# Side-chain chemistry of a minibinder against a Myxococcota sigma subunit

The target was an RNA polymerase sigma subunit from Myxococcota, possibly a single domain of it: MSSPQNVRELLSAELPKLYAFAYQMCGSRKDAARFVEELCAHVARLDETKLLNDGDPGRALLGMMARNMEESLGRRSEHTFESLDNILRSDITRPIDLNSQGMSDDPTQIHVMMWELKRTCLTSVLGCLPPGVRLSFVLTDLAGLSPAEAAEMLGIKESAYRVRLTRARKRIEDYLAPRCFHVDRENPCTCSGRLMIALDAGFVKPPARSDDIPHEPHDAKGSQRDVGSLYRGLPRVKQPDVEIERLISTAGG

The starting design was a 91-residue minibinder: MSFKEELEELRRKVIRVVREHLSEVREEDVDRLFRRMLKVYEEDEHLVKLAFIVLAFVLKQIEKHPEEKEYLKKKLDFDIQNLIRIFEELR

A model of the two together, with the target as the first chain:
């Protein structure tokens, strides 16, 4: 099926991606769900025929949500790089052998647990950026829009968009490059050193050794000079299926 | 167990350590920090989870290394005072 036949089909295809995008922008499942709900309410008031006949209806939905998020989130970052670093204290972590601590011998299970820990840290780093600057990184480096496409979506000059994007990349890189083991293996902050605490605290649960493990184990390994690849290597955050169906029913009639 | 329940359990563990030793941190400061963390969690989930990990780490170290308890207790006091300052500045 190359084109949606109705709003229900469009939303079914797009809401999971839109929720993940909103989560990356706001760092909160509650707020991400609110932005998606606001989008669905807006869509219910639109002319269905115009939306479905758009050359790229999914892009149109993203644009509506991105503009609403930029307006709604304001100009201040959630927290500063200084505050985040003071909490993380990257230079005090140490690698540990997860097998010696009773962890699974299965590298796929270890990677799943590490993804949740990585998500917590990497999403906090996005929260250090002002929303407009953060939006450029998320639209281009995570969602794959060219600077020209994203600038058009936001109604700004491409040159202004490129300035935002360069600033976002530099700030994230300046923070992670001397700290994160995933960027440089000689760096002090390691996820294995924190994983045991996260397991003990219930943030991360070992997956069963059955079908609960993702079929597509992956990790952006090695020296990572493109910090966007760290974010793209994480599984997307998902909204519960029941909530997705509720939103589709409300918006699609 | 919900994260709010995990926070409450962590608060109780921190309070127990503060009571057992002559801490420079008061119990009311710990309670205030945890109420603030719970409030901030609604808007900044990940920052609060990271703060949780810092405190849980020190408590785990106290448990594993009773011979270093005096030093680790001072570290816990520092971490609590540091977190209070950070979370107060968020508003």
């Amino acid at each position: 099926m190359s084109s949606p036949q109705n709003v229900r089909e469009l939303l079914s295809a797009e809401l999971p991606k839109l929720y993940a995008f909103a989560y990356q922008m706001c760092g909160s499942r509650k707020d991400a769900a609110r932005f998606v709900e606001e989008l669905c309410a807006h869509v219910a008031r639109l002319d269905e025929t115009k939306l479905l006949n758009d050359g790229d209806p999914g892009r149109a939905l993203l644009g509506m949500m991105a503009r609403n998020m930029e307006e709604s989130l304001g100009r201040r970052s959630e927290h500063t790089f200084e505050s985040l670093d003071n909490i993380l204290r990257s230079d005090i972590t140490r690698p540990i052998d997860l097998n010696s601590q009773g962890m699974s011998d299965d590298p796929t299970q270890i990677h799943v647990m590490m993804w949740e820990l990585k998500r917590t840290c990497l999403t906090s780093v996005l929260g250090c950026l002002p929303p407009g600057v953060r939006l450029s990184f998320v639209l281009t480096d995570l969602a794959g829009l060219s600077p020209a496409e994203a600038a058009e979506m936001l109604g700004i000059k491409e040159s202004a968009y490129r300035v935002r994007l360069t600033r976002a990349r530099k700030r994230i890189e300046d923070y992670l490059a001397p700290r994160c083991f995933h960027v440089d293996r000689e760096n002090p902050c390691t996820c294995s050193g924190r994983l045991m605490i996260a397991l003990d605290a219930g943030f991360v649960k070992p997956p069963a050794r059955s079908d609960d493990i993702p079929h597509e184990p992956h990790d952006a390994k090695g020296s990572q000079r493109d910090v966007g690849s760290l974010y793209r290597g994480l599984p997307r955050v998902k909204q519960p299926d029941v909530e997705i169906e509720r939103l589709i029913s409300t918006a699609g009639g | 167990m919900s994260f709010k329940e995990e926070l409450e359990e962590l608060r109780r563990k921190v309070i127990r350590v503060v009571r057992e030793h002559l801490s420079e941190v008061r119990e009311e400061d710990v309670d205030r920090l945890f109420r603030r963390m719970l409030k901030v969690y609604e808007e900044d989930e990940h920052l609060v989870k990271l703060a949780f990990i810092v405190l849980a780490f020190v408590l785990k170290q106290i448990e594993k290394h009773p011979e270093e308890k005096e030093y680790l207790k001072k570290k816990l006091d520092f971490d609590i005072q540091n977190l209070i300052r950070i979370f107060e500045e968020l508003r």

The site on the target was largely helical, with a hydrophobic stretch around Leu84, Ile87 and Leu88 and a second patch at Ile197, Ala201 and Phe203. Thr120 and Thr123 lay nearby, and Arg29, Lys30 and His79 offered polar partners. The binder presented mainly its third helix and the acidic turn leading into it.

All structures and binding outcomes described here were computed, not measured. Each candidate was built on, and compared with, the best design so far, termed the template.

## The acidic turn and the start of helix 3

The first candidate carried Lys49→Phe. The binder's lysine had rested against target Phe203, close to the like charge of Arg29. The mutation was predicted to weaken binding greatly, and the candidate could not be placed reliably on the target. Although a possible repulsion was removed, a rigid ring may have fitted poorly where a flexible chain had served.

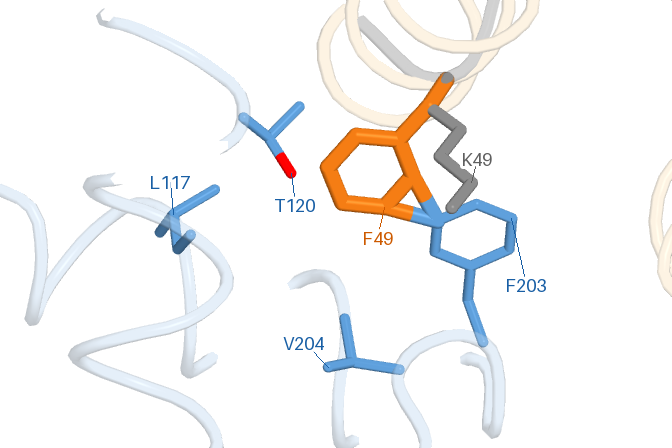
Lys49→Phe near target Leu117, Thr120 and Phe203, with the old side chain in gray, the new one in orange and target residues in blue. Throughout, dashed lines are the polar contacts of just the one model drawn; the text counts only contacts that most of the models share.

The next candidate combined Glu45→Asp + Leu50→Lys + Leu90→Ile. Glu45 had touched target Ser28 and engaged Arg29 through a salt bridge and a backbone hydrogen bond; Leu50 had contacted target Leu88 and Thr120, and Leu90 target His79. Together, the mutations severely compromised the predicted affinity, and no dependable binding mode emerged. A charge at a hydrophobic contact and a shortened acid were both plausible causes, but their effects could not be separated.

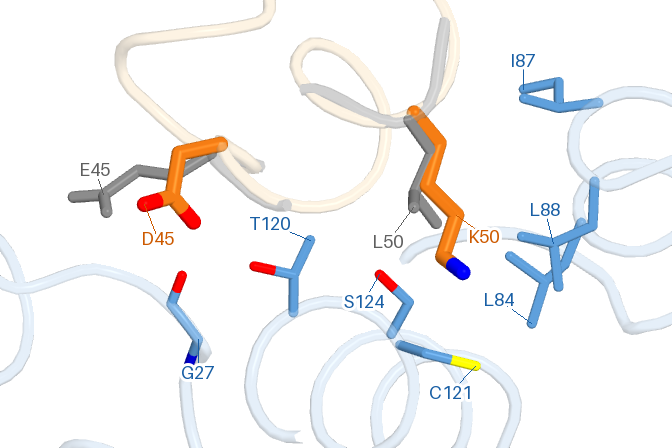
Leu50→Lys and Glu45→Asp, overlaid on the template's pose, with target Gly27, Leu84, Ile87, Leu88 and Thr120.

Glu45→Asn changed only the binder's partner for target Ser28 and Arg29. The prediction was a much worse binder, with an uncertain position on the target. Asparagine is shorter than glutamate and neutral, so it probably lacked both the reach and the charge to hold the arginine.

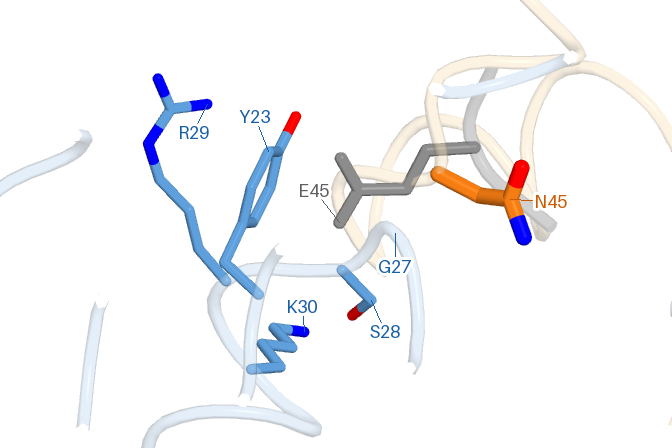
Asn in place of Glu45, beside target Gly27, Ser28, Arg29 and Lys30.

Asp44→Lys reversed the charge of a binder loop residue that had hydrogen-bonded to target His79. Versus the template, this candidate was predicted to be the weaker binder, and its contacts could not be assigned with confidence. Aspartate readily accepts a hydrogen bond from histidine, an arrangement that a long, positively charged lysine was unlikely to reproduce.

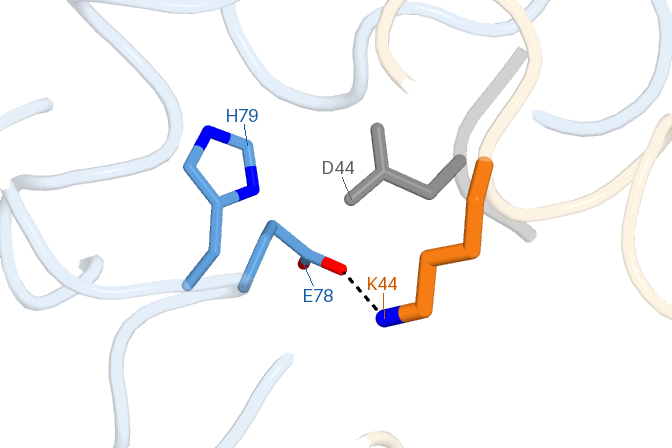
Asp44→Lys next to target Glu78 and His79.

In Glu45→Arg + Tyr71→Phe + Lys75→Leu, the acid paired with target Arg29 was replaced along with two helix 4 residues that had made no lasting contact with the target. The candidate's modelled hold was far looser than the template's, with no well-defined pose. Setting one arginine against another was the most evident liability, although the helix 4 mutations might also have affected the binder's fold.

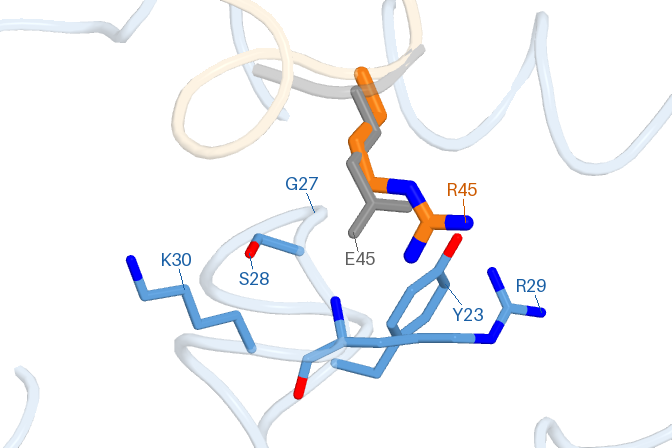
Glu45→Arg, superimposed on the template's pose, with target Ser28, Arg29 and Lys30.

Glu42→Asp shortened the helix 2 side chain that had formed a salt bridge with target Lys30. With this mutation, the modelled complex seemed more loosely bound, and its geometry was unresolved. Because the charge was unchanged, the loss suggested that glutamate's reach mattered, or that aspartate's lower helix propensity disturbed the end of the helix.

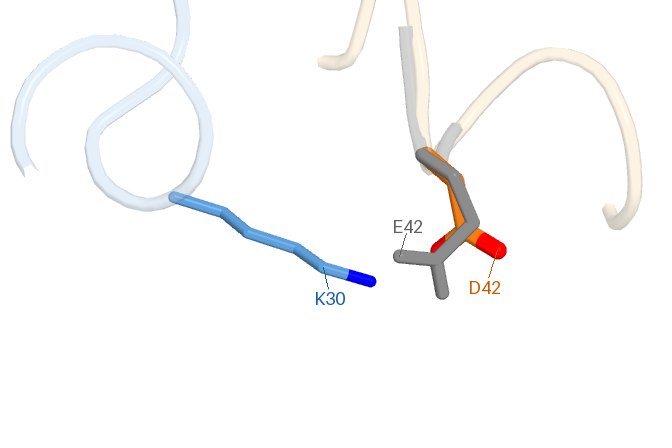
Glu42→Asp and target Lys30.

## The face of helix 3 and its adjoining loop

Asp44→Leu + His46→Thr + Phe52→Leu altered three contact residues at once. Asp44 had bonded to target His79, and Phe52 had lain against target Ala201 and Phe203. His46 had hydrogen-bonded to target Tyr23 while also touching Gly27, Thr120 and Thr123. The combination was predicted to weaken binding sharply and gave no trustworthy pose. Leucine could supply neither the hydrogen bond at position 44 nor the aromatic surface at 52, but no single mutation could be held responsible.

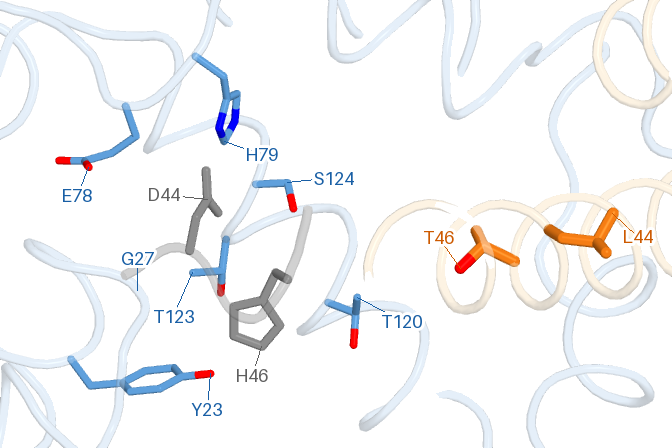
His46→Thr and Asp44→Leu, laid onto the template's pose, with target Tyr23, His79, Thr120 and Thr123.

Leu50→Arg replaced the binder leucine lodged against target Leu88 and Thr120. The expected affinity was heavily compromised, and the binder's placement became unreliable. As in the earlier candidate containing Lys50, a charged group would have had to shed water in largely nonpolar surroundings, which probably carried a high cost.

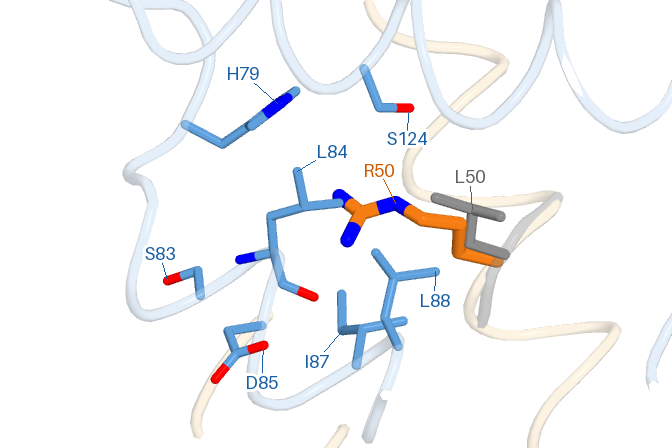
Leu50→Arg, overlaid on the template's pose, among target Leu84, Ile87, Leu88 and Ser124.

Phe52→Lys removed the binder ring that had covered target Ala201 and Phe203. The result was predicted to be a far worse binder, for which no convincing complex was obtained. A narrow, charged side chain was presumably a poor substitute for a broad aromatic face on this hydrophobic patch.

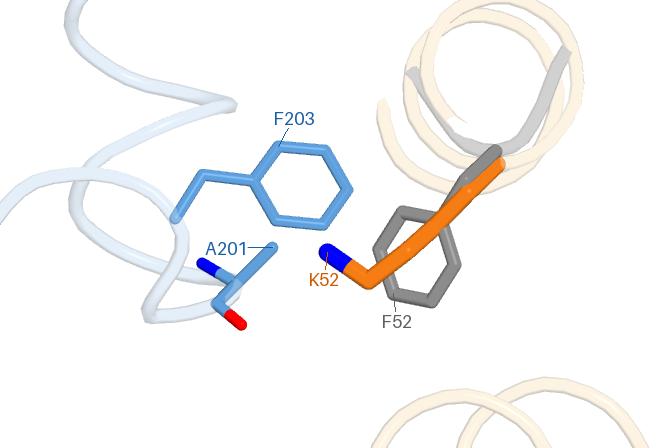
Phe52→Lys, superimposed on the template's pose, beside target Ala201 and Phe203.

His46→Tyr enlarged the binder residue situated among target Tyr23, Gly27, Thr120 and Thr123. Relative to the template, this candidate was predicted to be much the weaker binder, and it lacked a credible pose. The larger ring may simply have found too little room between the target's backbone and its threonines.

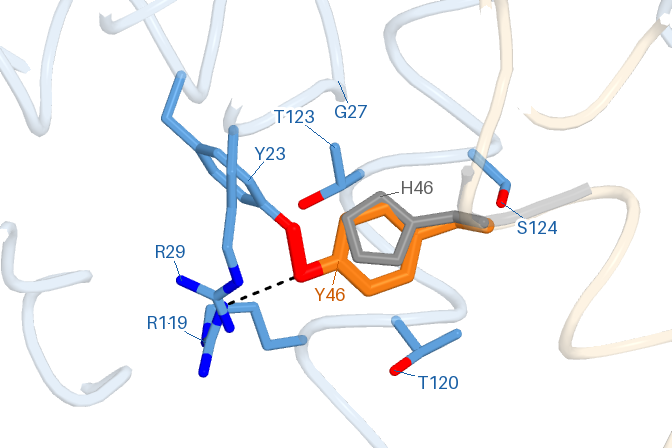
His46→Tyr amid target Tyr23, Gly27, Thr120 and Thr123.

Val54→Trp exchanged the binder's small contact with target Ile87 for the largest side chain available. Its computed hold was looser than that of the template, and the new contacts remained uncertain. The chemistry was still hydrophobic, so bulk was the likelier difficulty: an indole could have held helix 3 away from the target.

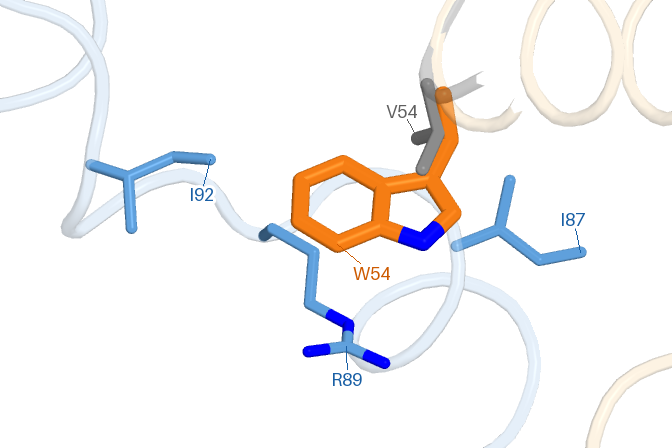
Val54→Trp near target Ile87, Arg89 and Ile92.

Glu45→Lys returned to the binder position that had engaged target Ser28 and Arg29. The modelled complex seemed far more loosely bound and had no settled arrangement. Lysine probably turned an attraction into a repulsion. Every candidate lacking Glu45 had fared badly, consistent with a need for both its charge and its length, although only asparagine and lysine were tested alone.

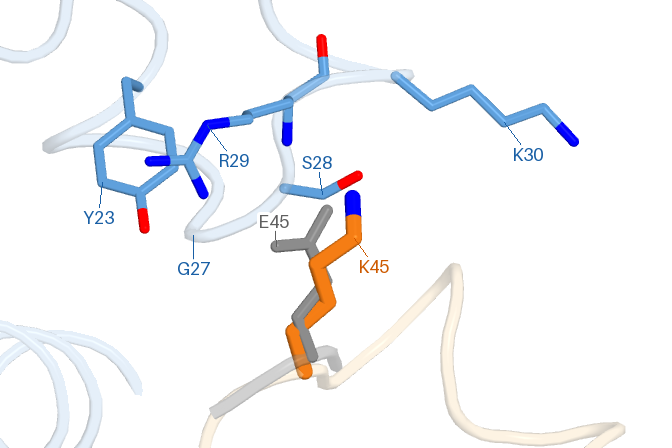
Glu45→Lys, laid onto the template's pose, facing target Ser28, Arg29 and Lys30.

## Helix 1 and the contacts in and around helix 3

Phe3→Met + Glu6→Gln + Phe57→Tyr involved helices 1 and 3 of the binder. Phe3 had contacted target Phe203, Glu6 had only grazed target Ala201 and Gly202, and Phe57 had leaned on target Ile197. The combination was predicted to strengthen binding and became the template. Met3 retained the Phe203 contact, Gln6 rested on Ala201 and hydrogen-bonded to its backbone, and Tyr57 met Ile92 and Thr93. Unlike a carboxylate, an amide can donate a hydrogen bond to a backbone carbonyl, which may have helped, but the gain belonged to the three mutations jointly.

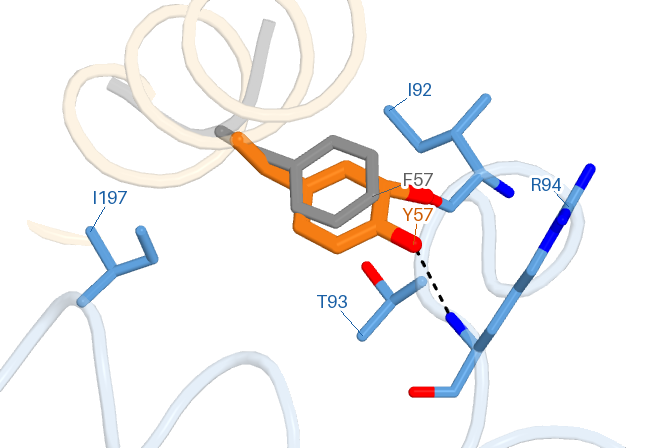
Phe57→Tyr with target Ile92, Thr93 and Ile197.

His46→Thr was then introduced alone, replacing the binder's contacts through histidine with target Tyr23, Gly27, Thr120 and Thr123. The predicted affinity improved, and the mutation was carried forward. Thr46 gave up the Tyr23 hydrogen bond and settled against Thr120, Thr123 and Ser124, while binder Glu45 gained a backbone-to-backbone hydrogen bond with target Gly27. A smaller residue apparently allowed a closer approach, in keeping with the poor result for tyrosine. The earlier triple mutant containing Thr46 had therefore probably suffered from its other mutations, although its template also differed.

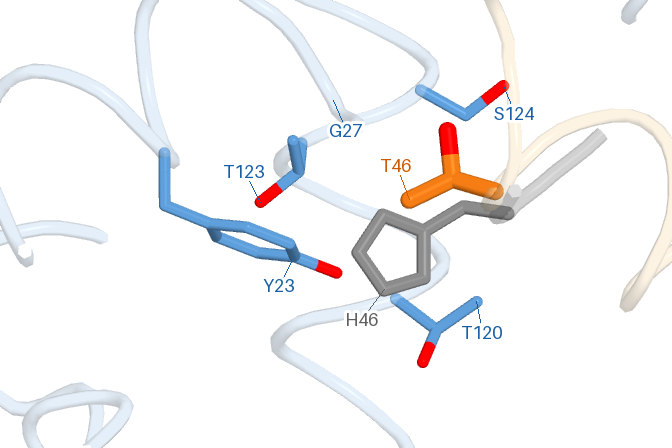
His46→Thr with target Tyr23, Gly27, Thr120, Thr123 and Ser124.

Ile53→Leu substituted an isomer for the binder residue in contact with target Arg194, Ile197 and Phe203. The prediction was a much worse binder, and the template was retained. Leu53 still touched Ile197 and Phe203 but exchanged Arg194 for Ala198. Moving the branch point may have spoiled a close fit, though so modest a change in contacts did not fully explain so large a loss.

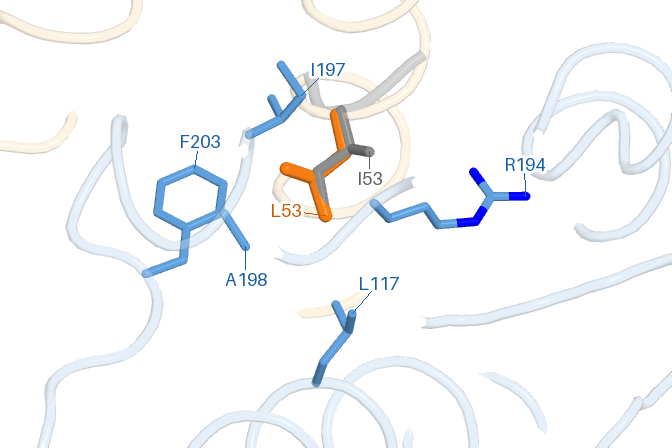
Ile53→Leu among target Arg194, Ile197, Ala198 and Phe203.

Glu43→Thr changed a helix 2 residue that had made only marginal contact with target Cys26, Ser28, Asp31 and Glu78. Versus the template, the candidate was predicted to be the stronger binder, and it became the new template. Thr43 brushed the same residues just as lightly, so the contacts did not account for the gain. Removing a negative charge near Asp31 and Glu78 may have eased repulsion.

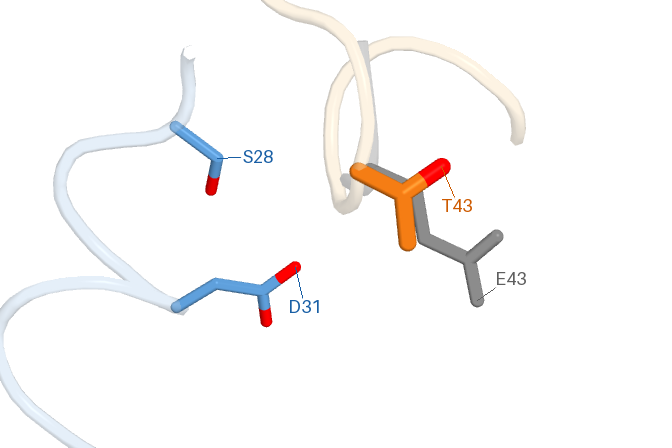
Glu43→Thr near target Ser28 and Asp31.

Gln6→Leu replaced the binder amide that had rested on target Ala201 and bonded to its backbone. Judged against the template, the predicted hold was far looser, and no reliable pose was found. Leucine cannot form that side-chain hydrogen bond, which suggested that the polar contact mattered, without establishing how much of the earlier joint gain it had supplied.

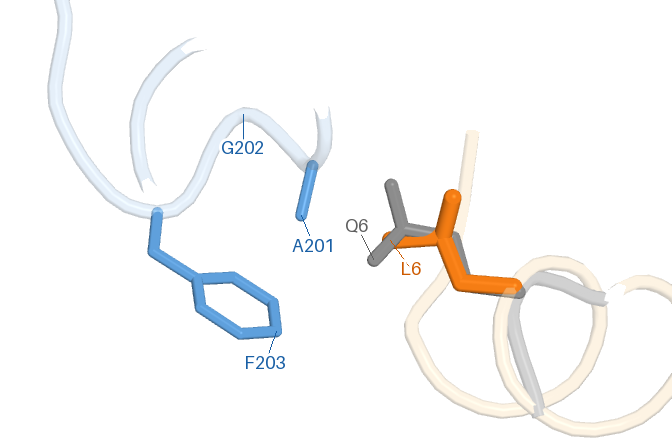
Gln6→Leu, overlaid on the template's pose, with target Ala201, Gly202 and Phe203.

## The assembled interface

The best design carried Phe3→Met + Glu6→Gln + Glu43→Thr + His46→Thr + Phe57→Tyr. It was predicted to bind far better than the starting design, with a confidently modelled interface.

Its sequence was: MSMKEQLEELRRKVIRVVREHLSEVREEDVDRLFRRMLKVYETDETLVKLAFIVLAYVLKQIEKHPEEKEYLKKKLDFDIQNLIRIFEELR

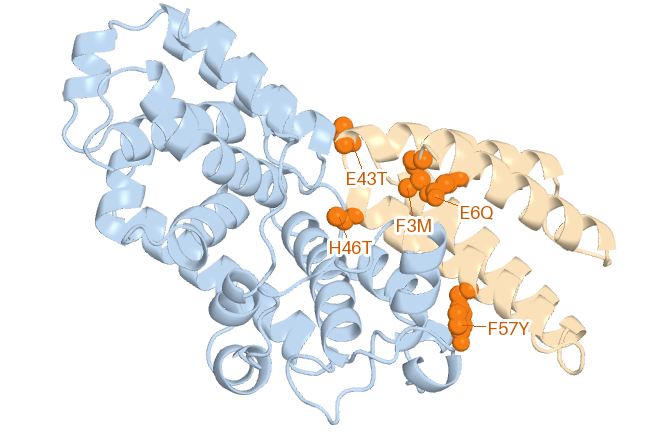
The final complex, with the target in pale blue, the binder in pale orange and side chains that differ from the start as orange spheres.

The predictions favored a closely fitted hydrophobic face on binder helix 3: Leu50 against target Leu88 and Thr120, Phe52 over Ala201 and Phe203, a β-branched Ile53 against Arg194, Ile197 and Phe203, and a small Val54 at Ile87. Binder Leu47, Leu83 and Ile86 also met target Ile87, and Lys60 paired with target Asp200, but these positions were never varied. Met3 and Tyr57, the latter contacting target Ile92 and Ile197 in the final model, were supported only as part of a combination.

Around this face, the predictions favored full-length glutamates at binder positions 42 and 45 for target Lys30 and Arg29, and Asp44 for target His79. They also preferred a compact threonine at 46, a neutral threonine at 43, a flexible lysine at 49 and a hydrogen-bonding glutamine at 6. The changes to avoid, on this computed evidence, were positive charge at 44, 45, 50 or 52, larger aromatic rings at 46, 49 or 54, and leucine at 6. Even the seemingly conservative Glu42→Asp and Ile53→Leu were disfavored, suggesting that this target required the length and shape of a side chain to match as well as its chemical class.